# Shaping a nanobody against ribosomal protein uS9

An isoleucine sits between two leucines on a helix of the archaeal small ribosomal subunit protein uS9, with acidic side chains a turn away on either side. This mixed surface lies in the middle of the site that our binder, a nanobody, faces.

Target sequence: MKKIVHVSGKRKTSVARATIKPGNGNIRINSVPLEIYEPELARLKIQEPLILASDFIDLNNVDIKVNVKGGGVFGQADAIRSSIARGLVEFTGSDELLRVYLKYDRTMIAGDHRQTEPHKPSQSRKGPRHKRQKSYR

Starting nanobody: QGQLVESGGGLVQPGGSLRLSCADAGSTFDYRLMAWYRQAPGKERELVARIIGEYHTKYADFVKGRFTISRDNAKSTLYLQMNSLKPEDTAMYYCARLELYGLRLIPYWGQGTRVTVSA

Co-folded model of the target and the binder:
Amino acid sequence: MKKIVHVSGKRKTSVARATIKPGNGNIRINSVPLEIYEPELARLKIQEPLILASDFIDLNNVDIKVNVKGGGVFGQADAIRSSIARGLVEFTGSDELLRVYLKYDRTMIAGDHRQTEPHKPSQSRKGPRHKRQKSYR
Amino acid sequence: QGQLVESGGGLVQPGGSLRLSCADAGSTFDYRLMAWYRQAPGKERELVARIIGEYHTKYADFVKGRFTISRDNAKSTLYLQMNSLKPEDTAMYYCARLELYGLRLIPYWGQGTRVTVSA
């Protein structure tokens, strides 16, 4: 059986396309092995979906190739991260892996589309209330 | 420094408790799989528990709710709380950080701390 998965991920102007297939545990980003991919923070971001998947698939039996372009280094890392996470969900067919990714950091699956309200901790307040509203309402 | 140093082992009676600690001077906030393994005399090293981040945990079947793995990122320390200890839990307990090299998880082992549960 030769299952091959092709998926993409995006972050701002960065677009990554991952290919996941049966293999021998190799991963390359634009032909660069992940273990020497710089800078370290970018490499660590890319490793997150791999580590989380380790209970769902023996990664020694797959190869991952990612082509990425556009944006800066960390936009690219986010796009790569997303393409790998989405690819591994599809490759494994595992709803549990999907739930793990969503619980850990949903931007791995949906990209960075979340908007947070301006931060008003509780802000700050001083005050009355609030106001604000809330809620409920 | 970048070494894993376990502590907290010792001799306890059945039903007792121990808390193992593992200091990781090279700790990262979170991307790494940290684990406790054990090796009884004459047996292979086996997984006890593992954790990714603060709450993604897995336990071996023999733990049956008796042990809890946790970490304190501010102190760069991994813990294993061991309750209701049994003689079968007697082993050398190892802290491990599993790091990716390509797609291979490569263990970096601590020196181990001995736990003896005397019947």
């Amino acid at each position: 059986m030769k299952k091959i998965v092709h998926v993409s991920g995006k972050r701002k102007t960065s677009v990554a396309r991952a290919t996941i297939k049966p293999g021998n545990g190799n991963i390359r980003i634009n032909s660069v092995p992940l273990e020497i991919y710089e800078p370290e923070l970018a490499r660590l971001k890319i490793q997150e979906p791999l580590i989380l998947a380790s209970d769902f698939i023996d990664l020694n039996n797959v190869d991952i190739k990612v082509n990425v372009k556009g944006g800066g280094v960390f936009g690219q890392a986010d796009a790569i991260r997303s393409s790998i996470a989405r690819g591994l969900v599809e490759f494994t067919g595992s709803d549990e892996l999907l739930r793990v990714y969503l619980k850990y950091d949903r931007t791995m699956i949906a990209g960075d589309h979340r908007q947070t309200e301006p931060h008003k901790p509780s802000q700050s307040r001083k005050g009355p209330r609030h106001k604000r509203q809330k809620s409920y309402r | 420094q970048g070494q894993l140093v376990e502590s907290g082992g010792g001799l306890v009676q059945p039903g007792g408790s121990l808390r193992l600690s593992c200091a990781d001077a090279g700790s990262t906030f979170d991307y790494r799989l940290m684990a406790w393994y054990r090796q009884a005399p004459g047996k292979e090293r086996e997984l006890v528990a593992r954790i990714i981040g603060e709450y993604h945990t897995k336990y071996a079947d023999f733990v049956k709710g008796r042990f809890t793995i946790s970490r304190d990122n501010a102190k760069s320390t991994l813990y294993l709380q061991m309750n209701s200890l049994k003689p079968e839990d007697t082993a050398m307990y190892y802290c491990a950080r599993l790091e990716l090299y390509g797609l291979r998880l490569i263990p970096y082992w601590g020196q181990g701390t001995r736990v003896t549960v005397s019947a």

Every complex described here is a computed model, and every outcome is a prediction drawn from it, not a measurement. Each candidate is made from and compared with the reference, the best design so far. Residues are numbered sequentially along each chain, not by an antibody scheme.

## The CDR2 and CDR3 side of the interface

The first candidate is Y55->D + L98->V. Neither old binder residue, in CDR2 and CDR3 respectively, keeps a steady hold on the target. Computed binding goes up, and this becomes the reference. The new residues make no lasting contact either, although binder T28 now meets target L44. The contacts do not explain the gain or assign it to either swap.

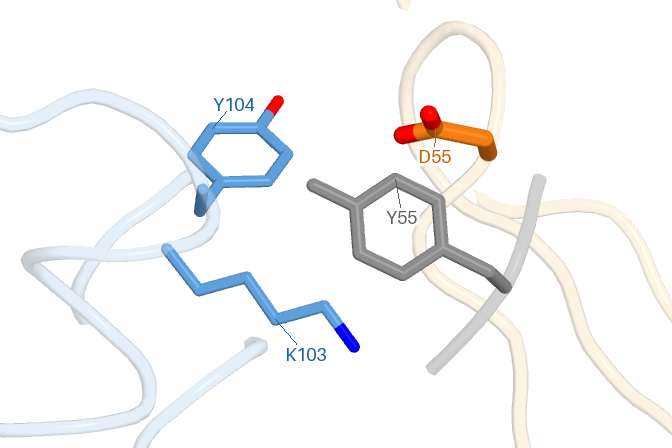
Y55->D near target K103 and Y104, with the old side chain gray, the new one orange and target residues blue. Dashes in these pictures mark polar contacts in a single prediction; a bond that most other predictions lack is treated as absent in the text.

Next comes K58->H + L103->Y. Binder K58 in CDR2 forms a salt bridge with target D55. Binder L103 in CDR3 nestles among target G25, N26, I27, L50, L59, V62 and I64, its backbone hydrogen-bonded to that of G25. The candidate scores far below the reference, and its placement on the target is uncertain. Tyrosine may be too large and polar for the leucine's pocket, but losing the lysine's charge could also matter.

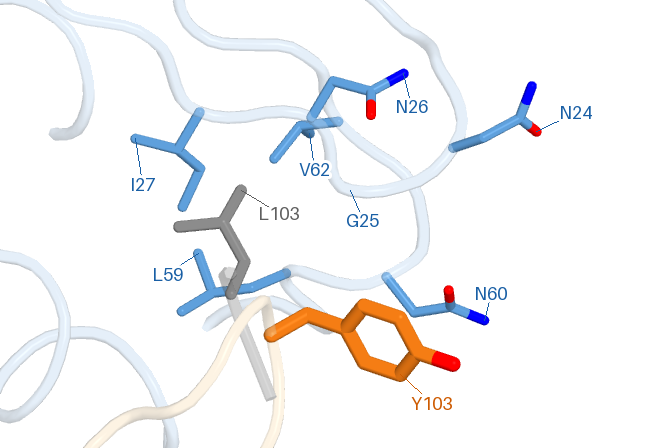
L103->Y among target G25, I27, L59, V62 and their neighbors.

R50->Y replaces a CDR2 arginine that also forms a salt bridge with target D55. Computed binding goes down. The tyrosine only grazes D55, and a neutral ring probably cannot replace the attraction between opposite charges.

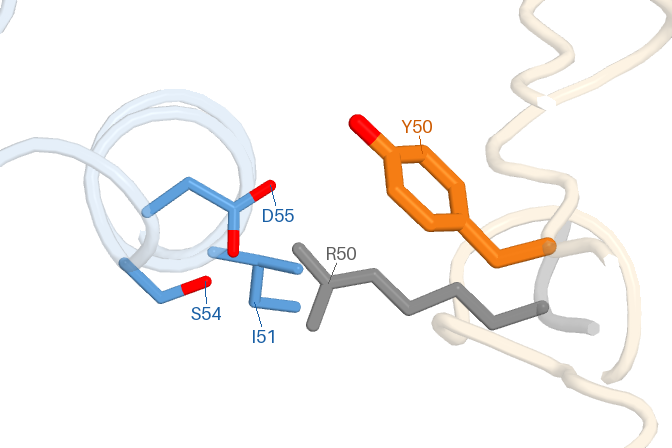
R50->Y beside target I51, S54 and D55.

R104->K alters a CDR3 residue that just brushes target N60. The candidate scores about level with the reference, which stays. Lysine brushes N60 too, as might be expected of a similar side chain at the rim.

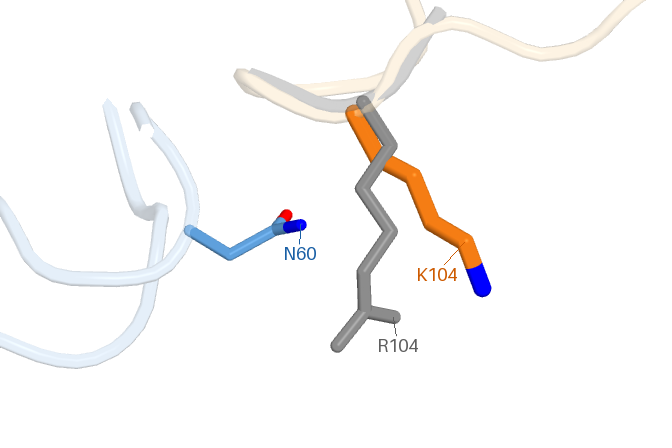
R104->K next to target N60.

L100->N changes the CDR3 leucine that rests against target Q47, L50 and I51. Computed binding drops sharply, and no reliable arrangement of the complex emerges. Asparagine is close to leucine in size, so the likely problem is a polar amide facing a largely hydrophobic patch.

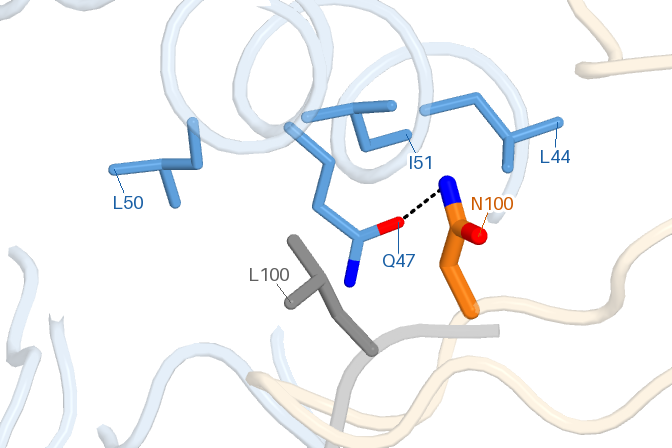
L100->N with target L44, Q47, L50 and I51.

## CDR1 and its surroundings

In CDR1, T28->Y replaces a threonine that touches target L44. This candidate scores far above the reference and takes its place. The tyrosine keeps L44 and extends to target E40 and L41, probably covering hydrophobic helix surface that threonine is too short to reach.

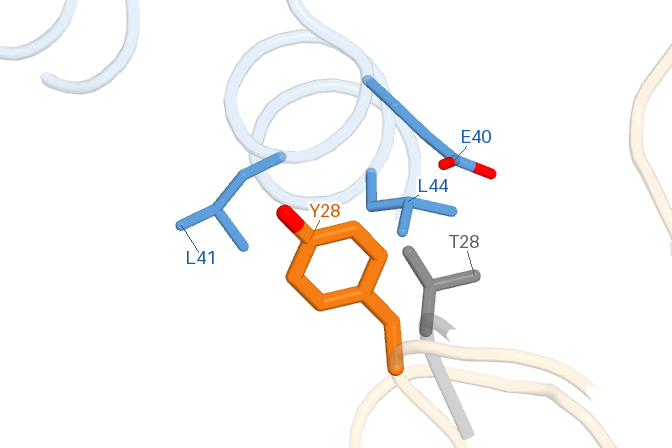
T28->Y against target E40, L41 and L44.

Y28->T + Y101->I takes that ring away from target E40, L41 and L44, and also replaces a CDR3 tyrosine lying against target E35. Computed binding goes down. T28 reaches E40 and L44 but misses L41, while I101 hardly meets E35. Binder R32 and H56 lose target L44 and V100 respectively, though binder R104 settles against target N60. The preceding candidate suggests that losing Y28 contributes, but the share due to I101 is unknown.

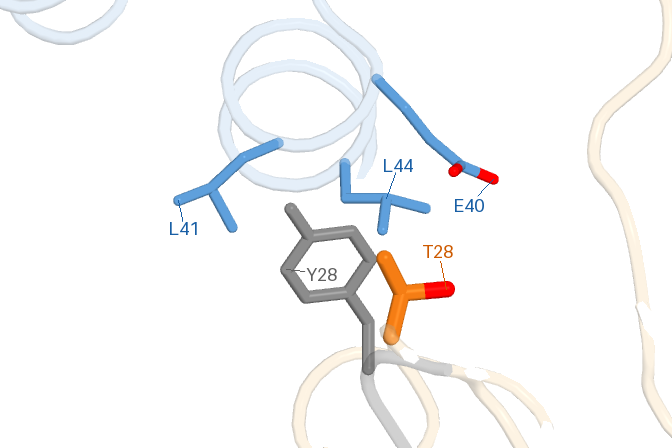
Y28->T with target E40, L41 and L44.

In Y31->F + H56->A, the old CDR1 tyrosine touches target L41 and L44, and the old CDR2 histidine touches target L52, V100 and Y104. Computed binding is essentially unchanged, and neither swap is kept. F31 holds both leucines, whereas A56 retains only Y104. Unless the swaps offset each other, neither the tyrosine's hydroxyl nor the histidine's ring seems to add much.

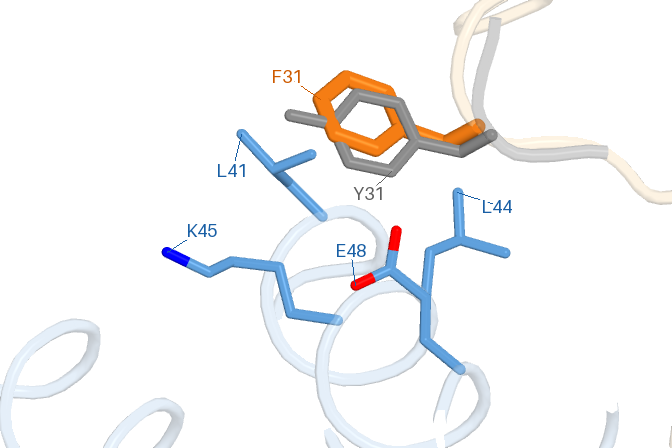
Y31->F near target L41, L44, K45 and E48.

L33->D + Y101->I changes the CDR1 leucine on target I51, together with the CDR3 tyrosine on target E35. The result scores far below the reference. D33 remains against I51 and I101 only skims E35. New contacts, from binder I52 to target L52 and from binder L105 to target I51 and S54, do not compensate. Pressing a carboxylate against a hydrocarbon side chain is a plausible cost, although neither swap is tested alone.

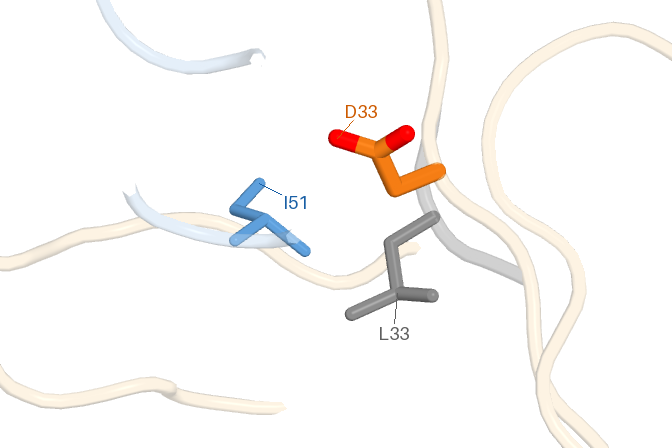
L33->D beside target I51.

Y31->G removes the binder side chain lying across target L41 and L44. Computed binding falls steeply. Glycine makes no stable contact, the nanobody shifts, and binder Y28 loses target E40, L41 and L44. Since phenylalanine preserves the contacts at position 31, a ring there probably both covers the leucines and steadies the loop, which flexible glycine would do poorly.

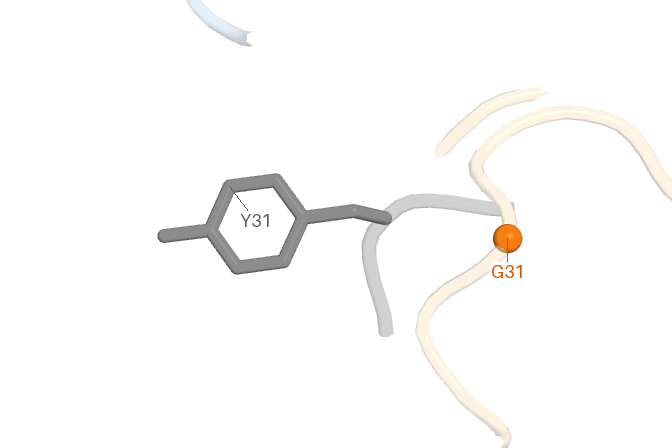
Y31->G, with the old binder superimposed on the new pose and no target residue near enough to draw.

## The central helix and its flanks

I52->F changes a CDR2 isoleucine in contact with target I51 and Y104. Computed binding goes up, making this the reference. Phenylalanine keeps those partners and adds target E48 and L52. As the nanobody shifts, binder D55 gains a salt bridge to target K103, and binder K58 loses its close packing against target D55. The broader side chain probably fills the space between the target's helices more fully.

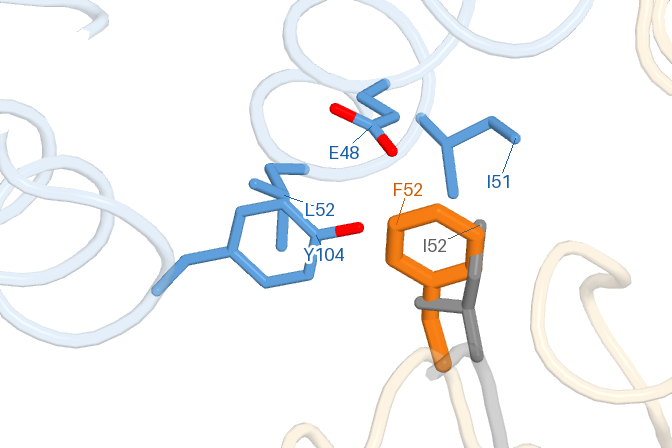
I52->F among target E48, I51, L52 and Y104.

F52->H + L100->Y alters that same ring, set against target E48, I51, L52 and Y104, and the CDR3 leucine now on target Q47 and L50. The pair scores far below the reference. H52 loses L52, Y100 meets I51 instead of the leucine's partners, and the nanobody moves. Binder L103 picks up target N60, but binder H56 leaves target V100, and the backbone hydrogen bonds from binder G102 to target E35 and from L103 to target G25 disappear. A more polar ring at 52 and extra bulk at 100 may both disturb the fit.

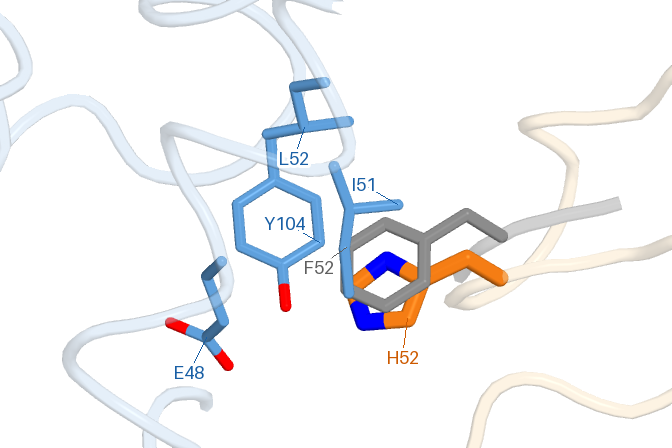
F52->H with target E48, I51, L52 and Y104.

Y28->F + L100->S trims the binder tyrosine on target E40, L41 and L44 and the binder leucine on target Q47 and L50. Computed binding goes down. F28 keeps the tyrosine's partners, but S100 reaches only Q47. The hydrogen bonds from binder R50 to target S54 and from binder L103 to target G25 are lost, as is the bridge from binder D55 to target K103. Together with the asparagine result, this casts suspicion on serine without clearing F28.

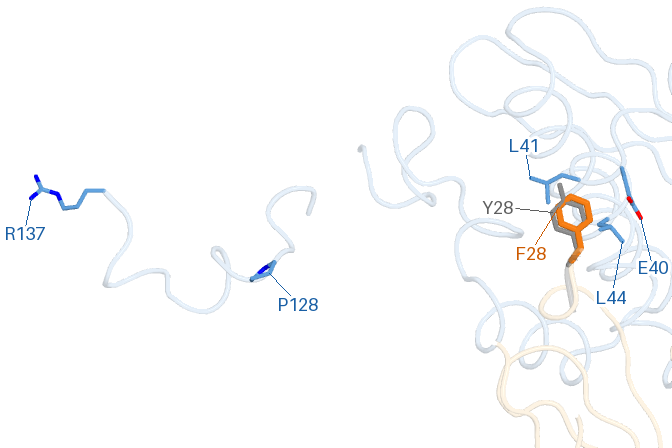
Y28->F near target E40, L41, L44, P128 and R137.

D55->I replaces the binder's CDR2 aspartate, which pairs with target K103. Computed binding holds about steady, so the reference keeps aspartate. Isoleucine leans against K103 instead. The salt bridge may be worth little, as is common near solvent, or the new packing may make up for it.

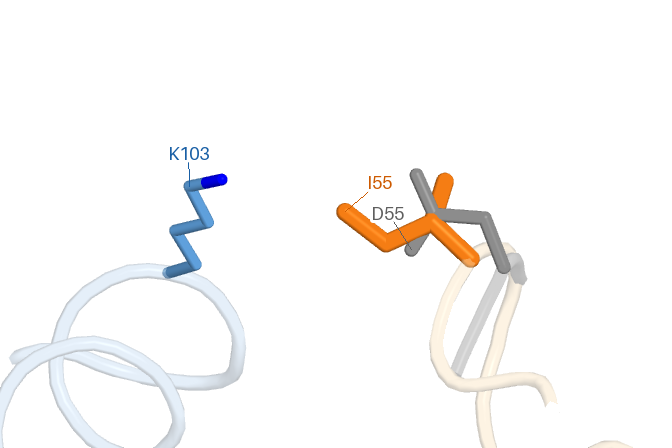
D55->I beside target K103.

D30->A shortens a CDR1 residue that touches target R137. The candidate scores about even with the reference and is not carried forward. Alanine has no persistent partner, which suggests that this contact with the end of the target chain contributes little.

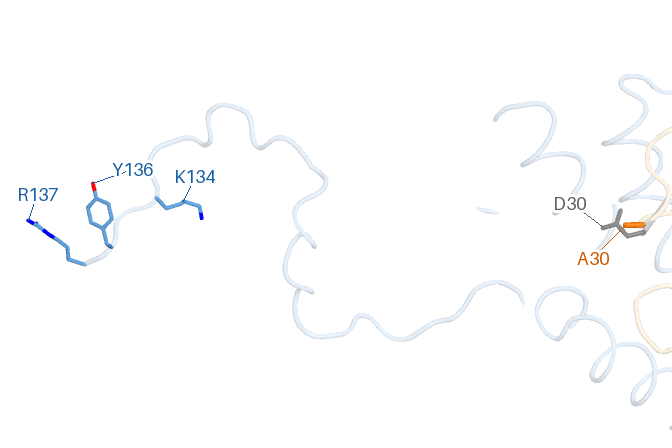
D30->A near target K134, Y136 and R137.

R50->K + L100->K replaces the binder arginine that hydrogen-bonds to target S54 and pairs with target D55, along with the binder leucine on target Q47 and L50. Computed binding goes down by a wide margin. K50 keeps the salt bridge without the hydrogen bond, and K100 touches only L50. Although binder Y31 gains target E48, binder Y101 leaves target E35, and binder L103 loses both target L50 and its backbone bond to target G25. A charge at position 100 may unseat CDR3, but the effects of the two lysines are not separated.

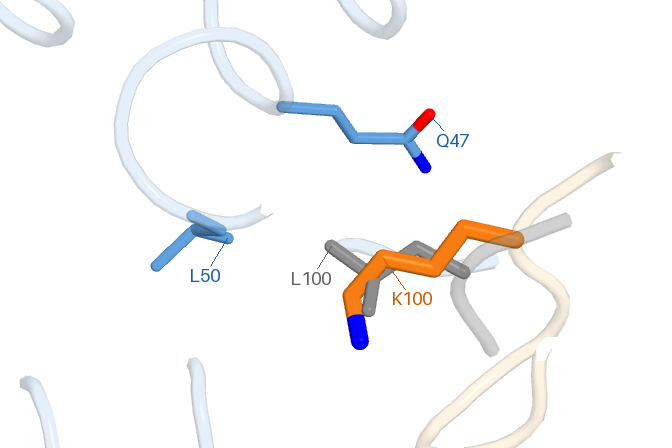
L100->K with target Q47 and L50.

## The interface as a whole

The best design carries T28->Y + I52->F + Y55->D + L98->V. Its computed binding is far above that of the start, and its interface is predicted with confidence.

Final nanobody: QGQLVESGGGLVQPGGSLRLSCADAGSYFDYRLMAWYRQAPGKERELVARIFGEDHTKYADFVKGRFTISRDNAKSTLYLQMNSLKPEDTAMYYCARVELYGLRLIPYWGQGTRVTVSA

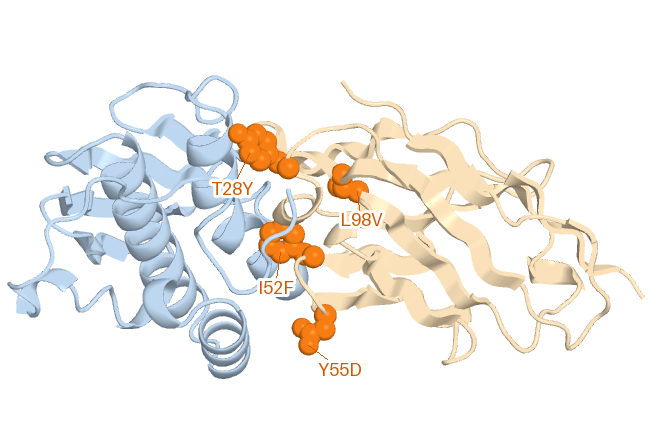
The whole final complex, with the target pale blue, the binder pale orange and side chains that differ from the start as orange spheres.

The predictions favor a binder that covers the target's central helix with hydrophobic side chains. Aromatic rings at binder positions 28 and 31 suit target L41 and L44, and phenylalanine at 52 suits the surface around target I51, L52 and Y104. Leucine is preferred at binder position 100, where every candidate with a replacement scores lower. Leucines at 33 and 103 also appear favored, though that evidence comes from paired swaps.

Polar contacts frame this core. The models favor arginine at binder position 50, facing target S54 and D55, and a CDR3 backbone placed to hydrogen-bond with target G25 and E35. Binder positions 30, 55, 104 and perhaps 56 tolerate the swaps tried. The predictions argue against glycine at 31, loss of the positive charge at 50, polar or charged side chains in place of the core leucines, and bulky rings at 100 or 103.